Nanobody variants against a cysteine-rich CPCC domain-containing protein

The target is a cysteine-rich CPCC domain-containing protein from Bacillota.

Target sequence: MKYTCPCCGYRTLGEEPPRTYDICEICFWEDDGIQFSDPDCIGGANIPSLRQAQKNFIVFGACEERCIEFVRKPNEKDEKDPNWKRIDFQVLK

Starting nanobody, numbered sequentially along the chain: QLQLVESGGGLVQAGGSMRLSCAASRNIIKYVVGWHRQAPGKQRELVAKIEYTVTDYADSVKGRFTISRDNTKNTVYLQMNSLKVEDTAVYYCAAWYPYGRYDYWGQGTQVTVSS

Here is the predicted structure of the unmutated complex.
């Protein structure tokens, strides 16, 4: 069973967050327990906060720029969690 | 909860070459990984580090040492060429996140360069 990556919403993680150290193969987000609990925490396993990493994924397909060469694009075999929402989705105006 | 194990140290003649390995217990691709050394009576010094593909070296080893990584083996290497007697030290592998509060250290491996 695969679990939802909090950065990109795809079910890529082998263990349920938080604090697993699993790395999402699609966006390369690493499951840092502090950054999971505080989505504005900058600096940890991932340089950007979770909120910023979600924006980065939309813009260039990775959680952070230094990870671009390691990611892969999602394809039709990947499952996206229908209950996952981007953090800033609810504050669009 | 990250374990680092160094290997590859030993005795080598001046002018020779040696490769050190640092094997990690899990994926370390998002860590900065560095090789430090400590000669007898001296403070521990960083000699090389790698963050993804970006490498940096102490002036004393530039052009002679090369740090590299094999992500499929969770292993970081230090290739040491043109070795000098002053390179004699215990070499330590360390890993840390760029802004993290903790670093992880290996046990060290002795490198001895004889004339």
């Amino acid at each position: 069973m695969k679990y939802t990556c909090p950065c990109c919403g795809y079910r890529t993680l082998g263990e349920e967050p938080p604090r697993t150290y699993d790395i999402c193969e699609i966006c390369f987000w690493e499951d840092d327990g502090i950054q999971f609990s505080d989505p504005d925490c900058i600096g940890g396993a991932n340089i950007p906060s979770l909120r910023q990493a979600q924006k980065n994924f939309i813009v260039f397909g990775a959680c952070e720029e230094r990870c671009i060469e390691f990611v892969r694009k999602p394809n039709e075999k990947d499952e996206k969690d229908p209950n996952w929402k981007r953090i800033d989705f609810q504050v669009l105006k | 909860q990250l374990q680092l194990v160094e290997s590859g140290g030993g005795l080598v003649q001046a002018g020779g070459s040696m490769r050190l390995s640092c094997a990690a217990s899990r994926n370390i691709i998002k860590y900065v990984v560095g090789w430090h050394r400590q000669a007898p009576g001296k403070q521990r010094e960083l000699v090389a580090k790698i963050e993804y593909t970006v490498t940096d070296y102490a002036d004393s080893v530039k052009g002679r040492f090369t740090i590299s990584r094999d992500n499929t083996k969770n292993t970081v290497y230090l290739q040491m060429n043109s070795l000098k007697v002053e390179d004699t030290a215990v070499y330590y592998c360390a890993a840390w996140y760029p802004y993290g509060r903790y670093d992880y250290w290996g046990q060290g491996t002795q490198v001895t360069v004889s004339s």

All structures and effects of substitutions described here are computed predictions, not measurements.

Variant 1. The predicted affinity of the K30->F variant comes out far behind that of the starting sequence. In CDR1, binder K30 lies against target I23, F28 and E30, hydrogen-bonds to target N46 and the F28 backbone, and forms a salt bridge with target E64. Phenylalanine can supply none of these polar interactions, which probably explains the loss, although the variant cannot be placed reliably on the target.

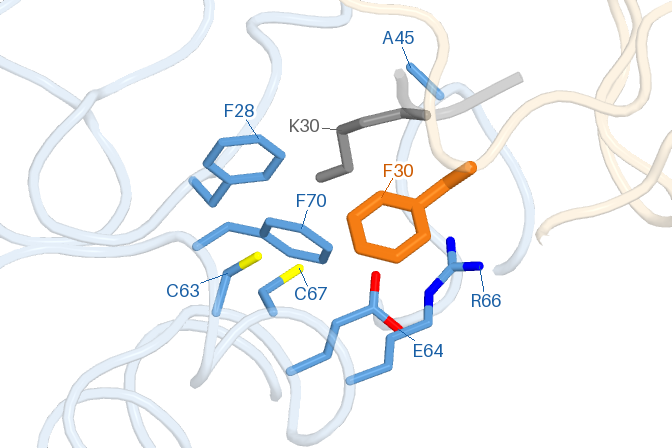
K30->F near target F28, E64 and R66, with the old side chain in gray, the new one in orange and target residues in blue. These views use one predicted model apiece and draw its polar contacts as dashes; some don't hold up in repeat predictions, and the text doesn't count them.

Variant 2. For Y31->M + T53->K, the prediction is a large improvement. Binder position 31, in CDR1, makes no persistent contact as either tyrosine or methionine. In CDR2, T53 also lacks a steady partner, and the lysine replacing it only grazes target E69. Charge attraction or a change in loop conformation might contribute, but the contacts do not explain so large a gain. Both substitutions enter the parent sequence, on which the next variant is built.

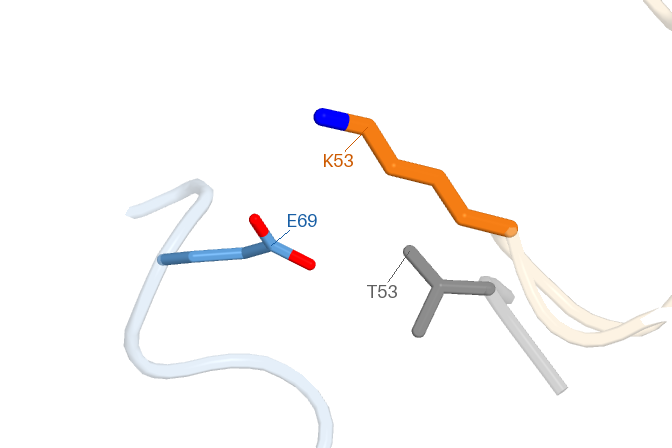
T53->K beside target E69.

Variant 3. If the binder undergoes N27->D + G100->H, its complex with the target is expected to form less readily. In the parent, N27 of CDR1 rests against target I23 and hydrogen-bonds to the backbone of target Y21. Aspartate keeps the packing but loses the bond, plausibly because it lacks the amide donor. In CDR3, position 100 merely trades a glancing contact with target G44 for one with G43. The missing bond is the likelier cause, though the substitutions are not separated.

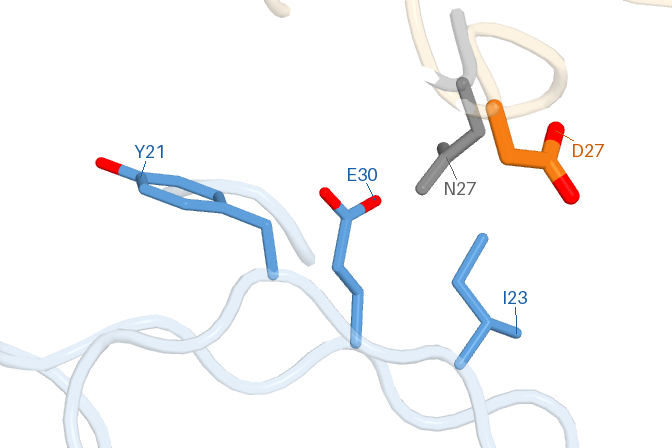
N27->D with target Y21, I23 and E30.

Variant 4. After Y97->R + P98->E, the binder is predicted to hold the target more loosely than the parent sequence does. Y97, in CDR3, hydrogen-bonds to target E30 and lies across E30, G44 and A45. Arginine makes a salt bridge with that glutamate and bonds to the target A45 backbone, but retains packing only with A45. At binder position 98, glutamate gives up most of proline's contact with target I47. The new polar links, and added packing by binder K53 and Y99, apparently fail to compensate.

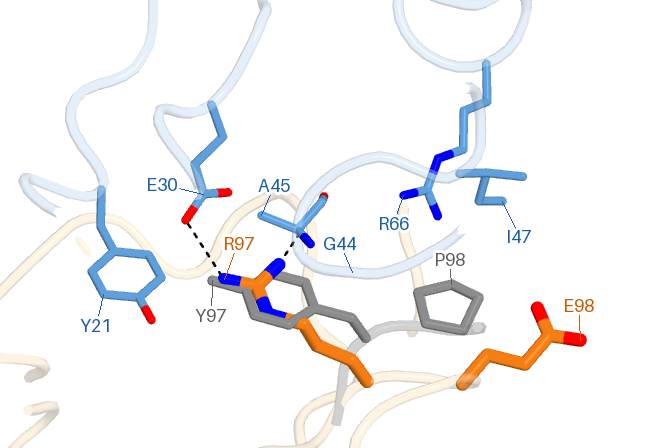
Y97->R + P98->E with target E30, G44, A45 and I47.

Variant 5. Introducing Y97->H + P98->I lowers predicted binding. Histidine preserves the hydrogen bond to target E30 and the contacts with G44 and A45, but its smaller ring no longer rests against the glutamate. Binder I98 loses proline's contact with target I47 and only brushes target R66. Either change could be responsible, and keeping the hydrogen bond is evidently not enough to protect this pair.

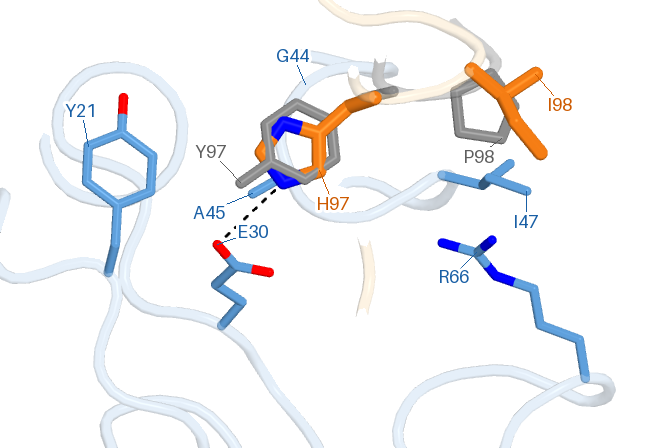
Y97->H + P98->I with target E30, G44, A45, I47 and R66.

Variant 6. The computed affinity of the G100->S variant comes out about even with that of the parent sequence. This CDR3 position skims target G44 as glycine and target G43 as serine, while neighboring binder Y99 gains contact with G43. The loop seems to accommodate a small side chain here without benefiting from it. The parent keeps glycine.

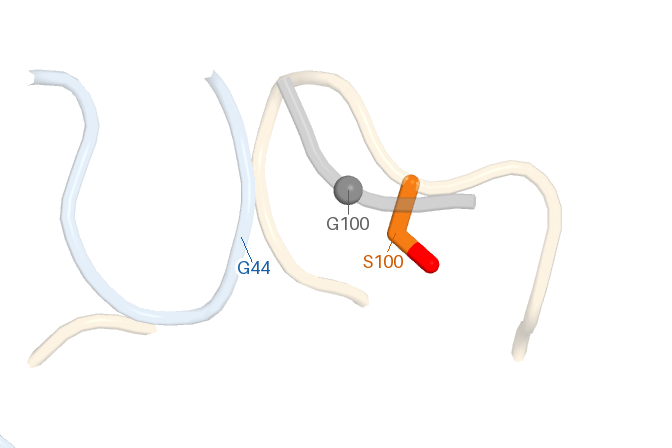
G100->S beside target G44.

Variant 7. For N27->Y + Y97->V, the prediction is a large setback. The pair removes the CDR1 amide that bonds to the target Y21 backbone and the CDR3 ring that spans target E30, G44 and A45. Tyrosine is much bulkier than asparagine, while valine is short and has no hydroxyl. Disturbing both loops at once may account for the loss, but no dependable bound arrangement emerges in which to examine the new side chains.

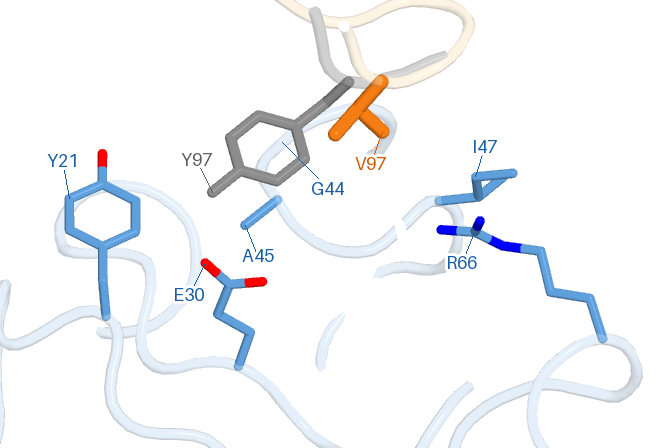
Y97->V with target Y21, E30, G44 and A45.

Variant 8. If the binder undergoes Y52->L, the complex is expected to form more readily. In CDR2, Y52 sits against target R66 and F70 and hydrogen-bonds to R66. Leucine keeps both packing partners without the bond. Binder K53 also settles against target F70, while binder N27 loses contact with target I23. A compact aliphatic group may fit the surface formed by the arginine chain and phenyl ring better than tyrosine does. L52 joins the parent sequence.

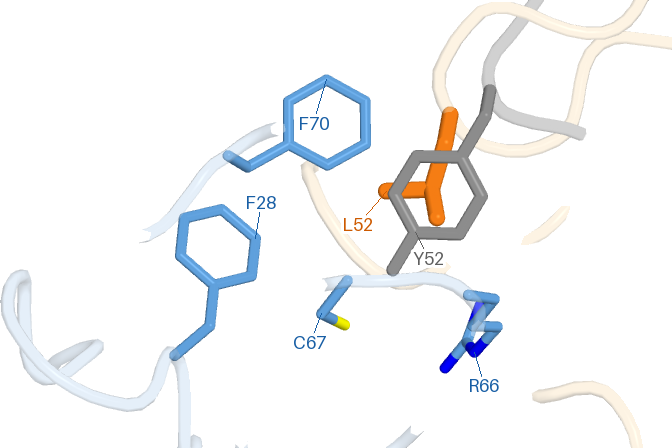
Y52->L with target F28, R66, C67 and F70.

Variant 9. After K53->L, the modelled binder holds the target about as tightly as the parent sequence does. Both side chains lean on target F70, and binder N27 regains its contact with target I23. Leucine presumably stands in for the hydrocarbon portion of lysine, suggesting that a positive charge is dispensable at this CDR2 position. The substitution is not carried forward.

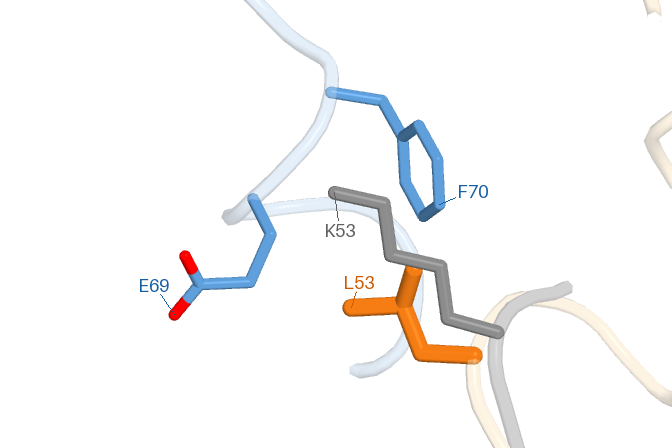
K53->L beside target E69 and F70.

Variant 10. Introducing E51->R + Y97->W sharply lowers predicted binding. The charge reversal in CDR2 removes the salt bridge from binder E51 to target R66, and the arginine reaches target E64 and I47 instead. Tryptophan keeps the packing of binder Y97 and extends it to target Y21, but loses the hydrogen bond to target E30. CDR1 is affected too, as N27 loses its bond to the target backbone and I29 exchanges target I23 for F70. The new contacts seem a poor replacement for the original polar pairings, though neither substitution can be blamed alone.

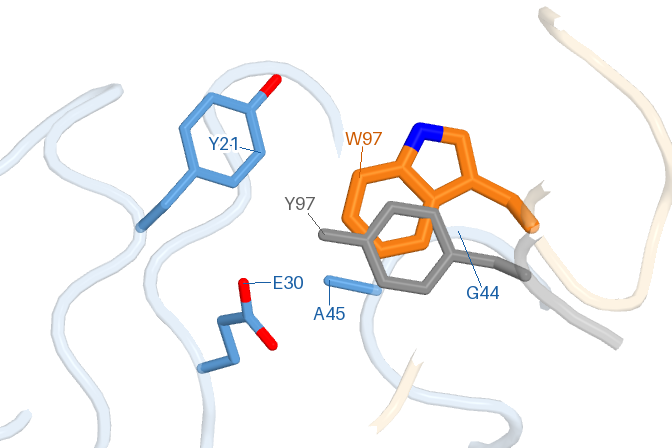
Y97->W with target Y21, E30, G44 and A45.

Variant 11. The predicted affinity of the K30->S variant comes out far behind that of the parent sequence. Serine hydrogen-bonds to target E30 but gives up lysine's packing against target I23 and F28, along with its links to N46, E64 and the F28 backbone. Binder Y97 also loses contact with target G44, and a new salt bridge from binder K53 to target E69 does not make up the difference. Together with variant 1, this suggests that the site needs both the reach and the charged tip of lysine, despite the nearby positive charge of target R66.

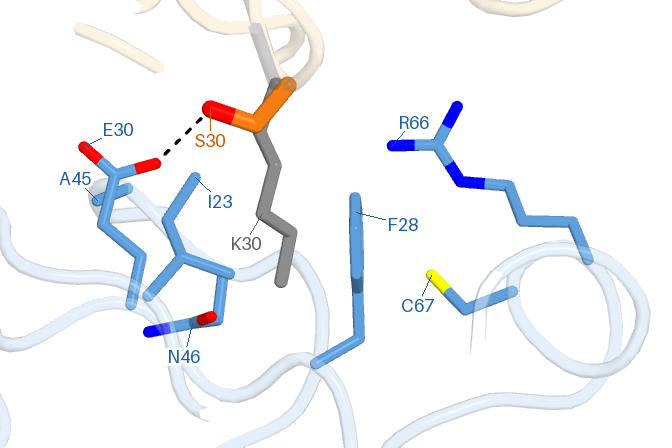
K30->S with target I23, F28, E30 and N46.

Variant 12. For P98->E, the prediction is a neutral change. The CDR3 proline's contact with target I47 disappears and glutamate finds no lasting partner, while binder K53 gains a salt bridge with target E69. This tolerance points to Y97->R as the more probable source of the loss in variant 4, although the parent has changed since then. Proline stays in the parent sequence.

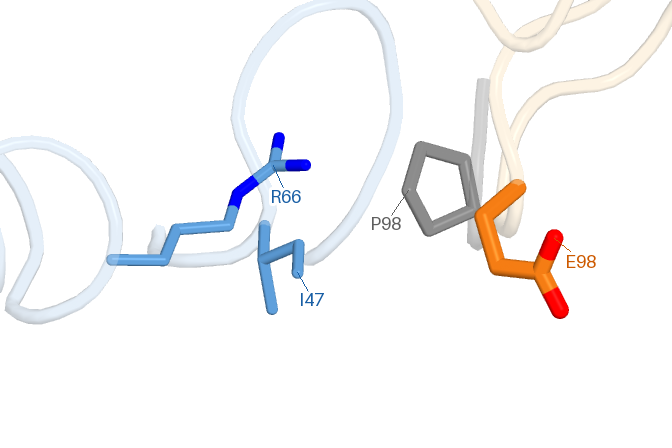
P98->E beside target I47 and R66.

Variant 13. If the binder undergoes Y99->G + R101->E, the complex is expected to form about as readily as before. Removing the ring at CDR3 position 99 replaces packing against target I47 with a faint touch on G43. Binder position 101 has no stable contact with either charge, and binder K53 again pairs with target E69. The ring appears dispensable, unless the other changes offset its loss. Neither substitution is kept.

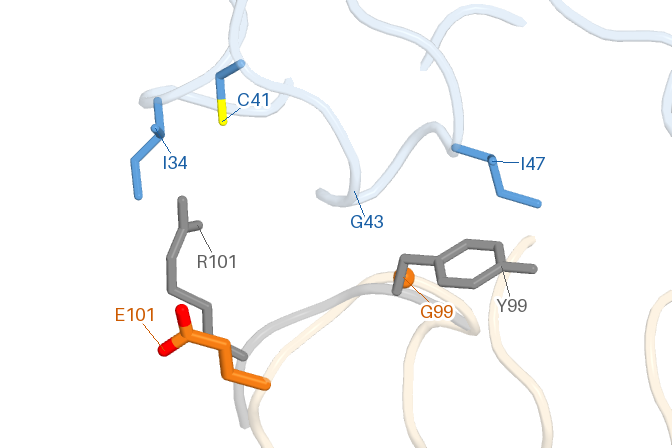
Y99->G + R101->E with target I34, C41, G43 and I47.

Variant 14. After K53->T + D103->H, the binder is predicted to hold the target more tightly than the parent sequence does. Binder position 53 returns to its starting threonine, which now rests against target F70 as lysine does. Position 103, in CDR3, makes no sustained contact before or after. The contacts therefore leave the gain unexplained, and it belongs to the pair. Both substitutions are carried forward.

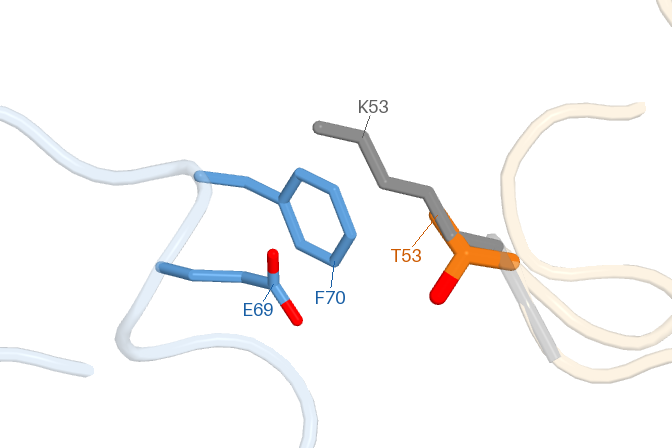
K53->T beside target E69 and F70.

Variant 15. Introducing E51->D + T53->F lowers predicted binding. Aspartate retains the charge at binder position 51 but is one methylene shorter, and the salt bridge to target R66 disappears. Binder F53 contacts target R66 as well as F70, while binder P98 loses target I47. Insufficient reach is a reasonable explanation, consistent with the loss of the same bridge in variant 10, but the bulk of phenylalanine may also contribute.

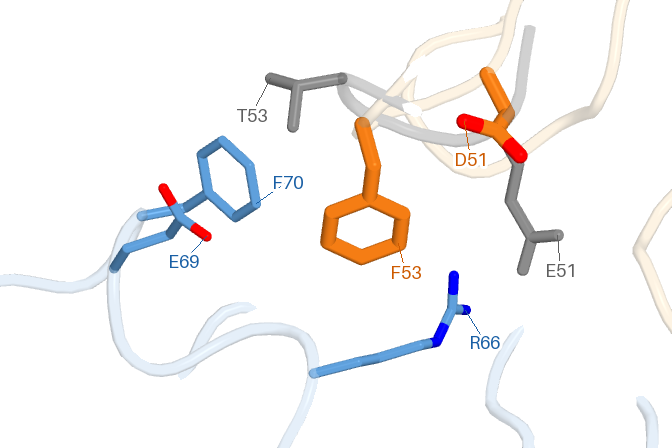
E51->D + T53->F with target R66, E69 and F70.

Variant 16. The computed affinity of the T55->P + Y97->R variant comes out behind that of the parent sequence. Binder position 55, in CDR2, has no regular target contact in either form, though proline could constrain the loop. Binder R97 again forms a salt bridge with target E30 and keeps contact with A45, while losing the ring's packing against E30 and G44. The resemblance to variant 4 suggests that charge pairing does not replace the fit of tyrosine.

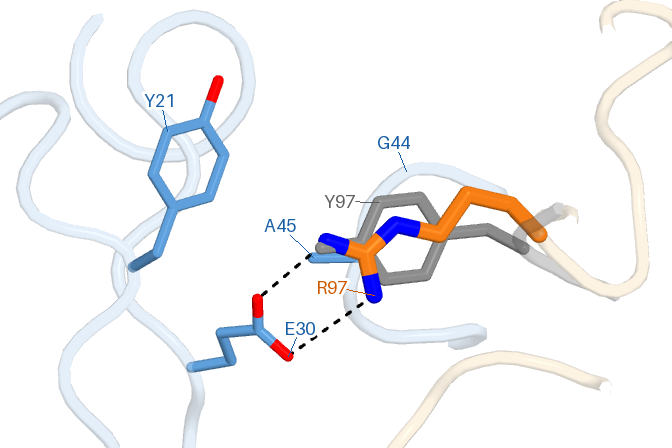
Y97->R with target Y21, E30, G44 and A45.

The best design is variant 14, which has a confidently modelled interface and is predicted to bind far better than the starting sequence. Its net substitutions are Y31->M + Y52->L + D103->H.

Final sequence: QLQLVESGGGLVQAGGSMRLSCAASRNIIKMVVGWHRQAPGKQRELVAKIELTVTDYADSVKGRFTISRDNTKNTVYLQMNSLKVEDTAVYYCAAWYPYGRYHYWGQGTQVTVSS

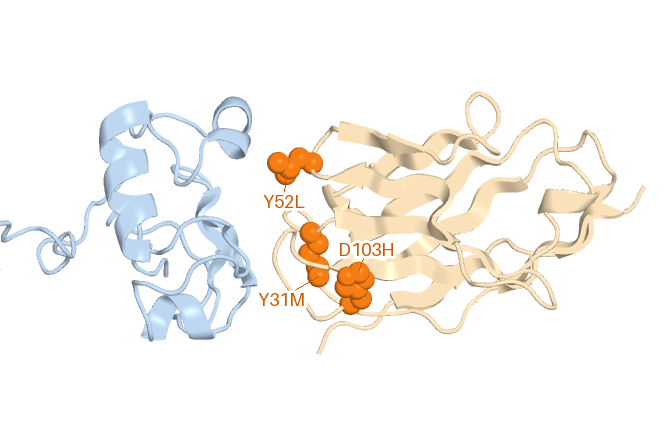
The whole final complex, with the target in pale blue, the binder in pale orange and the side chains that differ from the start as orange spheres.

For this target, the predictions favor a binder with well-placed polar groups supported by close packing. The clearest preference is for lysine at binder position 30, whose chain lies along target I23 and F28 while its tip reaches N46, E64 and the F28 backbone. Paired substitutions suggest, less directly, a preference for tyrosine at 97 to bond with target E30 and cover G44 and A45, glutamate at 51 to reach target R66, and asparagine at 27 to bond with the target Y21 backbone. Against target R66 and F70, leucine is favored over tyrosine at binder position 52.

Binder positions 53 and 98 to 100 tolerate some variation. M31 and H103 accompany predicted gains, but neither is tested alone or has a steady target contact. The predictions argue against replacing binder K30 with a short or nonpolar side chain, shortening or reversing the charge of E51, and exchanging Y97 or N27, even where the replacement offers a new salt bridge or a larger surface.